Researcher: The target is a bacterial metallopeptidase family protein.

Target sequence: MTREKFERLVAEALDALPLKFRAKMANIAVTVEGWPSVEDLESVGLDPEEDALYGLYHGVPLPEREFNYGNALPDRIVLYQDVIEEDAADEPEIREIAQETVVHEVGHYFGLSDEEMEEWEAGGWRE

Starting minibinder: GVSLPELSENGIILAAYDDEGNRFFFISLEQAELYRPYFSDEQFAEIRRAFREAEKRLAELRAQ

The predicted pose of the binder on its target:
Amino acid sequence: MTREKFERLVAEALDALPLKFRAKMANIAVTVEGWPSVEDLESVGLDPEEDALYGLYHGVPLPEREFNYGNALPDRIVLYQDVIEEDAADEPEIREIAQETVVHEVGHYFGLSDEEMEEWEAGGWRE
Amino acid sequence: GVSLPELSENGIILAAYDDEGNRFFFISLEQAELYRPYFSDEQFAEIRRAFREAEKRLAELRAQ
Repeated sequence: MTREKFERLVAEALDALPLKFRAKMANIAVTVEGWPSVEDLESVGLDPEEDALYGLYHGVPLPEREFNYGNALPDRIVLYQDVIEEDAADEPEIREIAQETVVHEVGHYFGLSDEEMEEWEAGGWRE
Repeated sequence: GVSLPELSENGIILAAYDDEGNRFFFISLEQAELYRPYFSDEQFAEIRRAFREAEKRLAELRAQ
């Protein structure tokens, strides 16, 4: 799809977050790239030929910021448009994957445990 | 460059491009300022202007 159309889907995904969670995202932006770099895949232990990486949280989760070892790089959530579009069957599925990816990576930014992530993704993010 | 801002009852979402064509989605100018090094002076002036215009437009819609 066009870059403008994918932009709209990402904006819709961000807009769906309740204001109380959007307010906590003042220090992190969502970005879009085409494909994950080899470095990105290696950072999460993925094989580029074996795994689909729809997005990645790049930074220090909120609970861990107190122990920053001098790193001042801005955080970001990255969505990989080309990966999502290659894997999706149609535009509604692209929208669904983009939404799910944003929610998933926001959970990592919040520093949620595996158990908390499950509740978060099952509907906690809507509250 | 910047795309036209998305306005909703939840606020503003602005898409901006860096020099490599990667797209950033900002929900406020304060947030965008954290990513200042990714943009040229000219690009960031566009971002500031787009946010100021979007904030003005959103305030007008809410004040109806």

Modeller: Every structure and binding outcome discussed here is computed rather than measured.

Researcher: With the starting design as the template, how well does the binder bind after I12Q?

Modeller: Far less well, the predictions say. Binder Ile12 sits in a loop and hydrogen-bonds through its backbone to target Arg22, while the variant has no reliable placement. Glutamine has the same backbone, so that contact doesn't explain the loss.

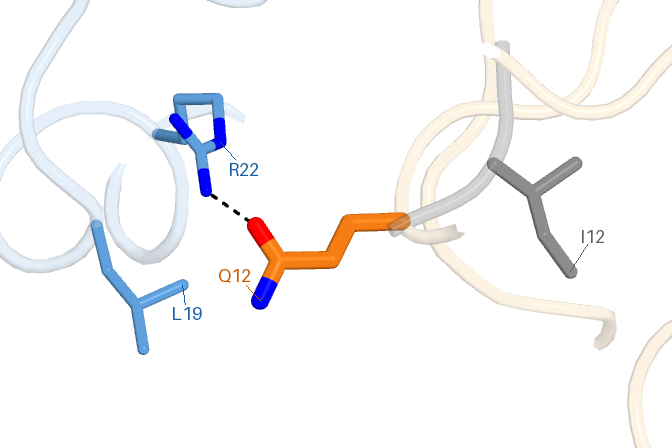
I12Q near target Leu19 and Arg22, with the old side chain gray, the new one orange and target residues blue. Throughout, dashed lines are the polar contacts of just the one model drawn; the discussion ignores those that don't recur across predictions.

Researcher: Does binding get worse or better with N22Y/F25K?

Modeller: Much worse in the model, with no dependable pose. On the binder's second strand, Asn22 only grazes the target, but Phe25 packs against target Glu7, Val10, Leu14, Val30 and Val32. Burying lysine's charge in that largely hydrophobic patch is probably costly, though neither swap is tested alone.

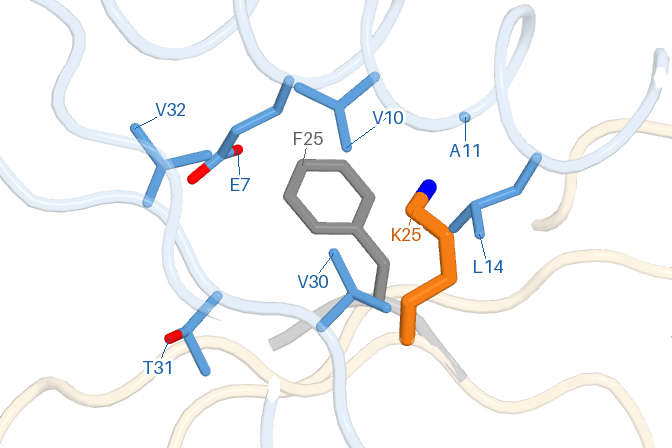
F25K among target Glu7, Val10, Leu14, Val30 and Val32.

Researcher: Is F25Y enhancing, neutral or detrimental for affinity?

Modeller: Strongly detrimental, as predicted, and no convincing complex emerges. Tyrosine adds only a hydroxyl to the binder's ring, which suggests that the patch lacks room for it or cannot compensate for stripping away its water.

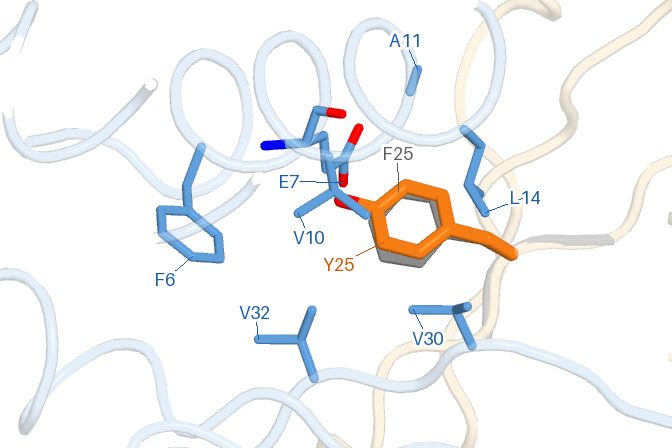
F25Y laid onto the template's pose, near target Phe6, Val10, Leu14 and Val30.

Researcher: How well does it bind after S3K/L34D?

Modeller: Predicted binding is far weaker. In the template, loop residue Ser3 hydrogen-bonds to target Glu7, and Leu34 in the first helix rests on target Asn27. The variant cannot be placed with confidence, and disrupting either contact could be responsible.

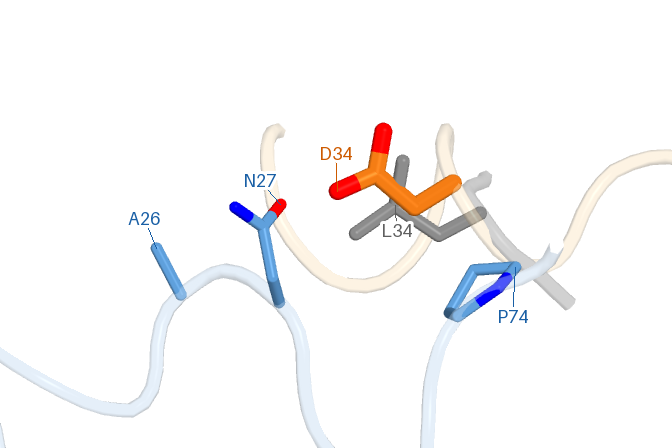
L34D near target Ala26, Asn27 and Pro74.

Researcher: Is F24R worse or better?

Modeller: Far worse, by the computation. Binder Phe24 lies against target Thr31 where the two proteins' strands pair. A flexible, charged arginine may cover that spot poorly, though there is no trustworthy pose to check.

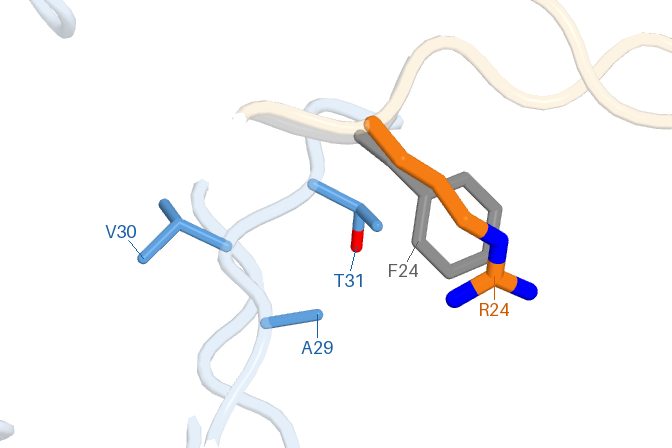
F24R beside target Ala29, Val30 and Thr31.

Researcher: How would you classify E6P/I27T?

Modeller: About neutral for predicted affinity, so the template stays. Both are binder loop positions. Pro6 gives up the glutamate's contact with target Ala11, and Thr27 only brushes target Arg22, whereas isoleucine packs against both Arg22 and Met25. Those contacts seem dispensable.

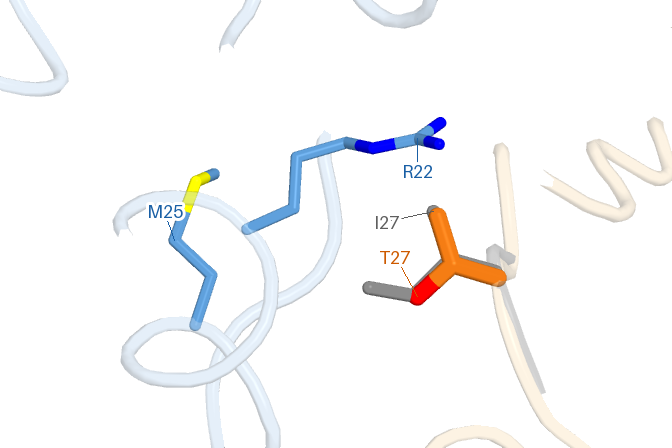
I27T near target Arg22 and Met25.

Researcher: How well does the R23N/Y35F variant bind?

Modeller: Less well in the prediction, and its placement is uncertain. Binder Arg23, on the second strand, touches target Arg3, Glu7 and Val32. Binder Tyr35, in the first helix, hydrogen-bonds to the backbone of target Ala29 and Asp75. Phenylalanine lacks the hydroxyl for those bonds, a plausible cost, but the other swap may contribute.

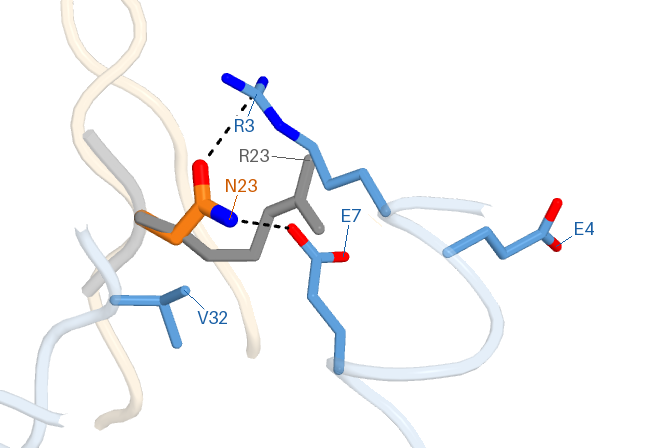
R23N near target Arg3, Glu4, Glu7 and Val32.

Researcher: Does Y35M make binding worse or better?

Modeller: Much worse, as modelled, with no settled pose. Besides its hydrogen bonds, binder Tyr35 packs against target Ile28, Ala29, Pro74 and Asp75. Methionine offers neither ring nor hydroxyl, so hydrophobic bulk alone appears insufficient.

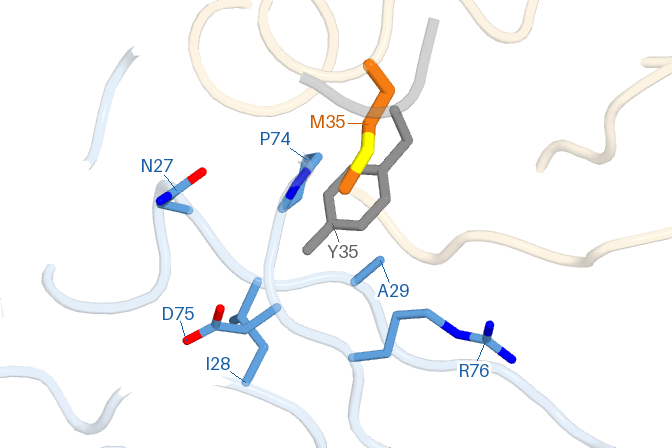
Y35M among target Ile28, Ala29, Pro74 and Asp75.

Researcher: Is D19K/R23S enhancing, neutral or detrimental?

Modeller: Strongly enhancing in the predictions, and this becomes the template. Binder Arg23 holds a positive charge close to target Arg3. Serine removes that likely repulsion, hydrogen-bonds to target Arg3 and Glu7, and keeps the backbone pairing with Val32. Binder Phe24 also gains contact with target Arg76. Binder loop position 19 has no lasting contact before or after, so the contacts point to serine, although the charge reversal could matter at a distance.

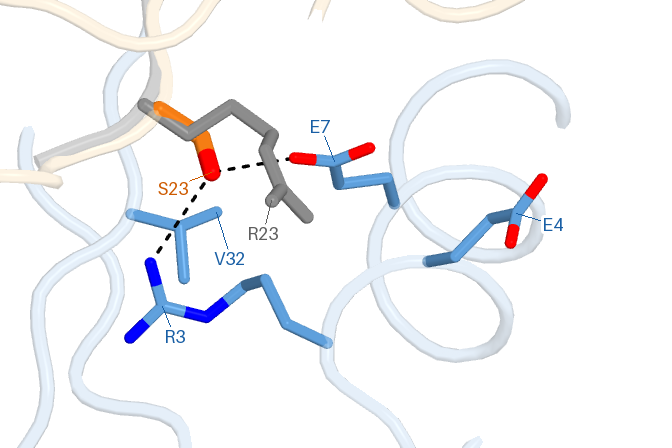
R23S near target Arg3, Glu4, Glu7 and Val32.

Researcher: How well does that template bind after Y17R?

Modeller: Better, the model says, and the swap is carried forward. On the binder's first strand, Tyr17 packs against target Arg3 and Glu7. Arginine forms a salt bridge with that glutamate, which apparently outweighs its closeness to the positive target Arg3.

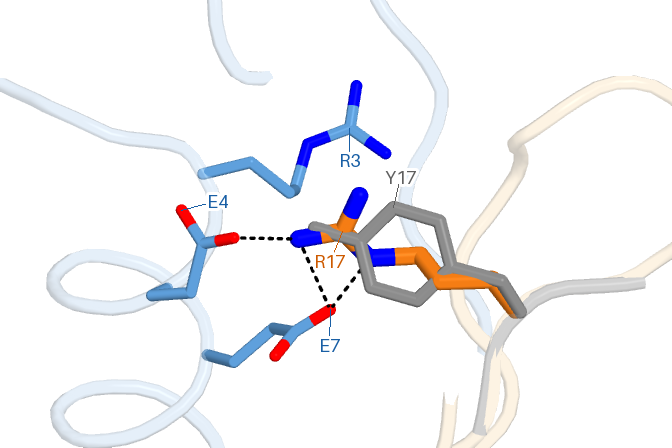
Y17R beside target Arg3, Glu4 and Glu7.

Researcher: Worse or better with A15I/F25M?

Modeller: Binding is expected to be worse. On the binder's first strand, Ile15 touches target Glu7 just as alanine does. Binder Met25 keeps the backbone pairing with target Val30 but loses Ala11, Leu14 and Val32, while binder Phe24 and Tyr38 lose target Arg76. Poorer filling of the hydrophobic patch may be the cause, though the added bulk at 15 could also matter.

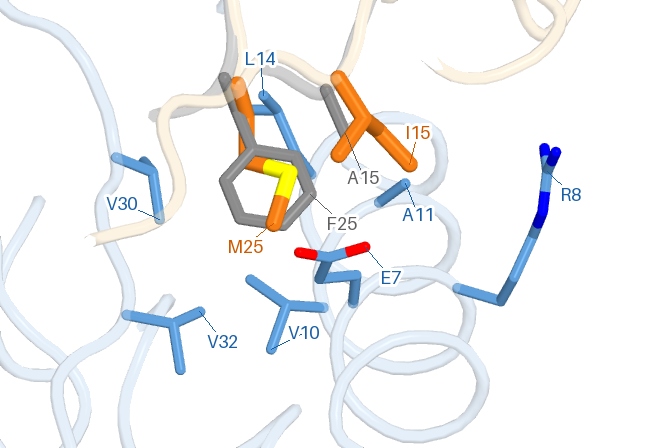
A15I/F25M among target Glu7, Val10, Ala11, Leu14, Val30 and Val32.

Researcher: How would you classify I12Q/I13Y?

Modeller: Detrimental to predicted affinity. In this binder loop, Gln12 gains a hydrogen bond to target Arg22, while Tyr13 keeps isoleucine's contacts with target Leu14, Asp15 and Arg22 but loses Ala11. Target Asp15 trades a hydrogen bond from binder Ser8 for one from Asn10. Tyrosine may fit less snugly, but I12Q alone harms the starting design, so either could be at fault.

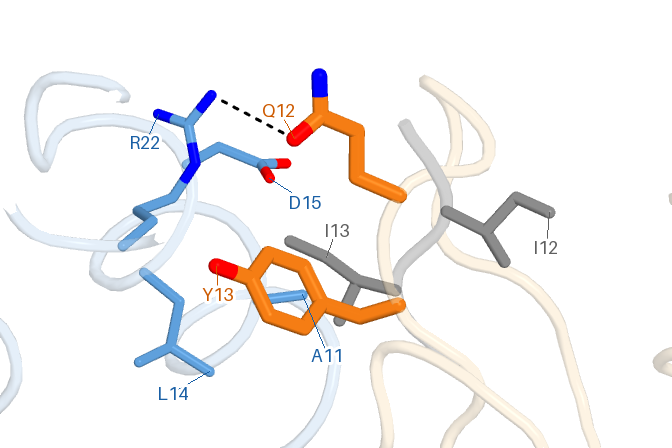
I12Q/I13Y near target Ala11, Leu14, Asp15 and Arg22.

Researcher: How well does it bind after E6Y/I27T?

Modeller: Better, as computed, and both swaps enter the template. Binder Glu6 hardly reaches target Ala11, whereas tyrosine lies along the target helix over Ala11, Glu12 and Asp15, hydrogen-bonding to the last. It also removes a negative charge near two acidic residues. Binder Thr27 makes no stable contact and also appears in the neutral E6P/I27T variant, so tyrosine is the likelier contributor, though it isn't tested alone.

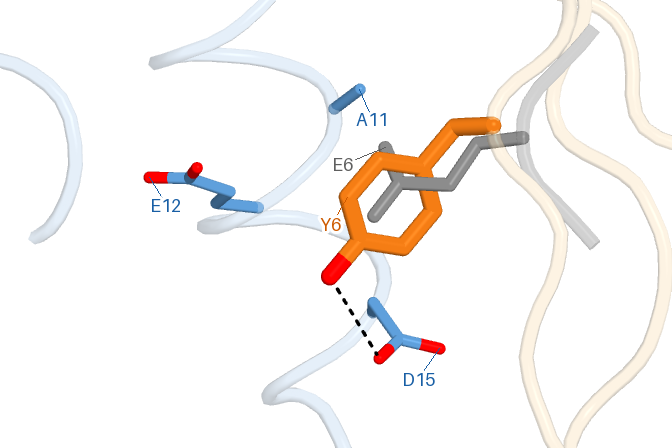
E6Y beside target Ala11, Glu12 and Asp15.

Researcher: Does F25H/Q31K make things worse or better?

Modeller: Worse, according to the model. Binder His25 hydrogen-bonds to the backbone of target Glu7 and Val30 but no longer packs against Val30 or Val32. In the binder's first helix, Lys31 replaces glutamine's bond to the backbone of target Ile28 with one to Met25. The new polar bonds seem not to repay what is lost, and the two effects can't be separated.

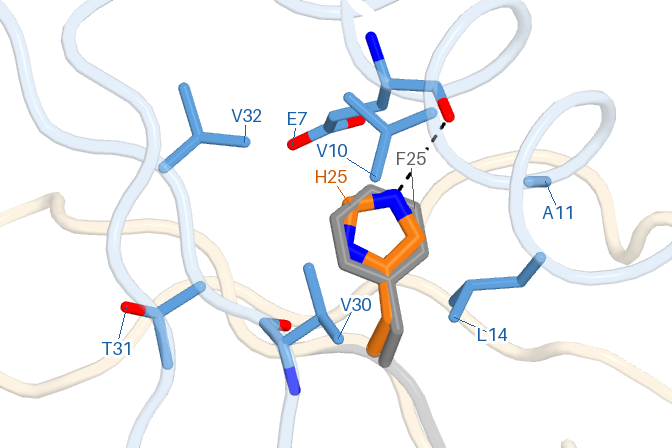
F25H among target Glu7, Val10, Leu14, Val30 and Val32.

Researcher: Is Y6K/Y35I enhancing, neutral or detrimental?

Modeller: Severely detrimental to modelled affinity. Binder Lys6 still touches target Ala11 and Asp15, but loses the Glu12 contact and the hydrogen bond to Asp15. Binder Ile35 merely skims target Ala29, giving up packing with Pro74 and hydrogen bonds to the backbone of Asn27, Ala29 and Asp75. Both losses may count, and the second echoes Y35M.

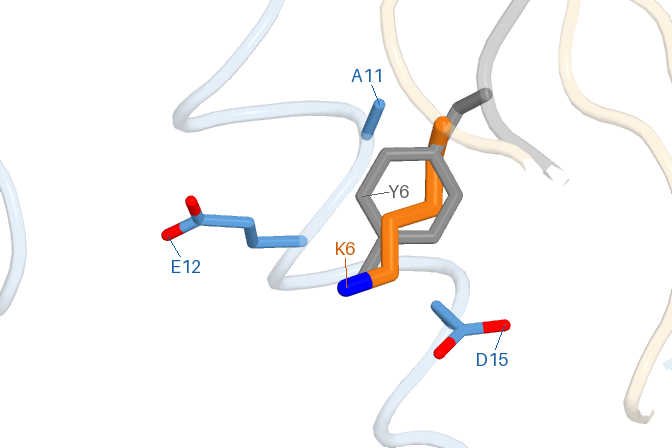
Y6K beside target Ala11, Glu12 and Asp15.

Researcher: How well does it bind after Q31I?

Modeller: Less well, by prediction. Binder Gln31 hydrogen-bonds to the backbone of target Ile28, which isoleucine's side chain cannot do. It leans on target Ala26 instead, suggesting that this loop is better served by a polar partner than by a small hydrophobic contact.

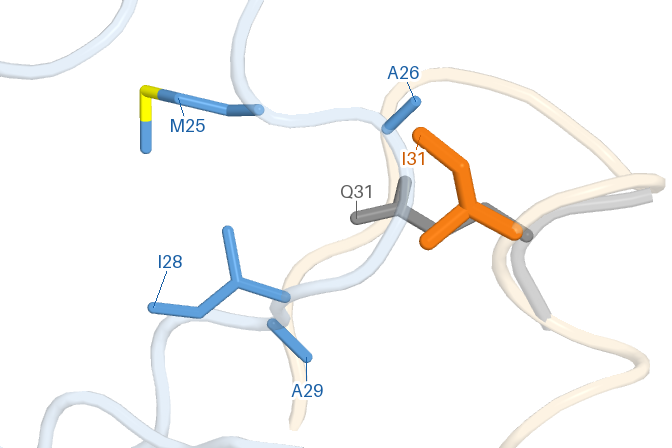
Q31I near target Met25, Ala26, Ile28 and Ala29.

Researcher: Is binding worse or better with S23N/F25I?

Modeller: It is predicted to be far worse. Binder Asn23 loses serine's hydrogen bonds to target Arg3 and Glu7, and binder Ile25 misses target Leu14 and Val32. Binder Ile13 also comes away from target Leu14. Both swapped positions keep their backbone pairing, so strand pairing seems to need well-fitted side chains too.

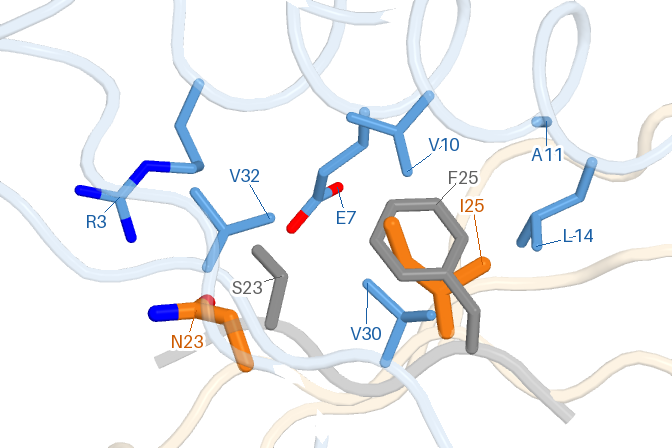
S23N/F25I among target Arg3, Glu7, Val10, Leu14, Val30 and Val32.

Researcher: Which design ranks best overall?

Modeller: The template carrying E6Y/Y17R/D19K/R23S/I27T, which is predicted to bind far better than the start and has a confidently modelled interface.

Its sequence: GVSLPYLSENGIILAARDKEGNSFFFTSLEQAELYRPYFSDEQFAEIRRAFREAEKRLAELRAQ

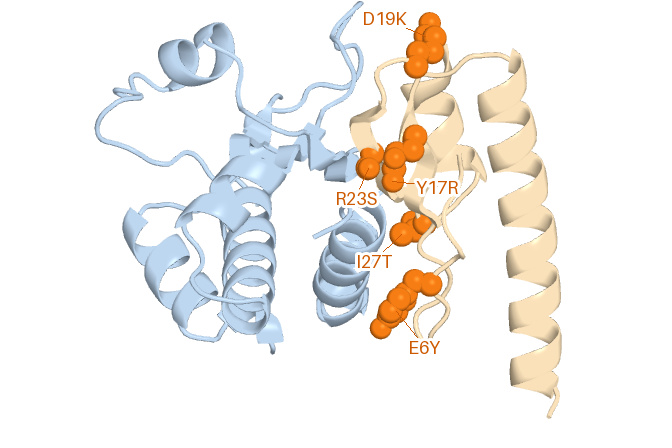
The final complex, with the target pale blue, the binder pale orange and side chains that differ from the start as orange spheres.

Researcher: What does this target want from a binder?

Modeller: The predictions favor a binder strand paired with the backbone of target Val30 and Val32, with binder Phe25 filling the hydrophobic patch between helix and strand, and binder Phe24 covering target Thr31. Every variant replacing either phenylalanine ranks lower. Toward the target's loops, they favor side chains that hydrogen-bond to backbone, namely binder Gln31 and Tyr35.

Along the target helix, they favor a small polar residue at binder position 23 near target Arg3, binder Arg17 paired with target Glu7, and binder Tyr6 reaching target Asp15. Binder Ile12 and Ile13 are best kept, while position 27 appears more forgiving.

They disfavor polar or less space-filling side chains at binder position 25 and the loss of hydrogen-bonding groups at 31 and 35. Positive charge beside target Arg3 also seems worth avoiding unless a salt bridge compensates.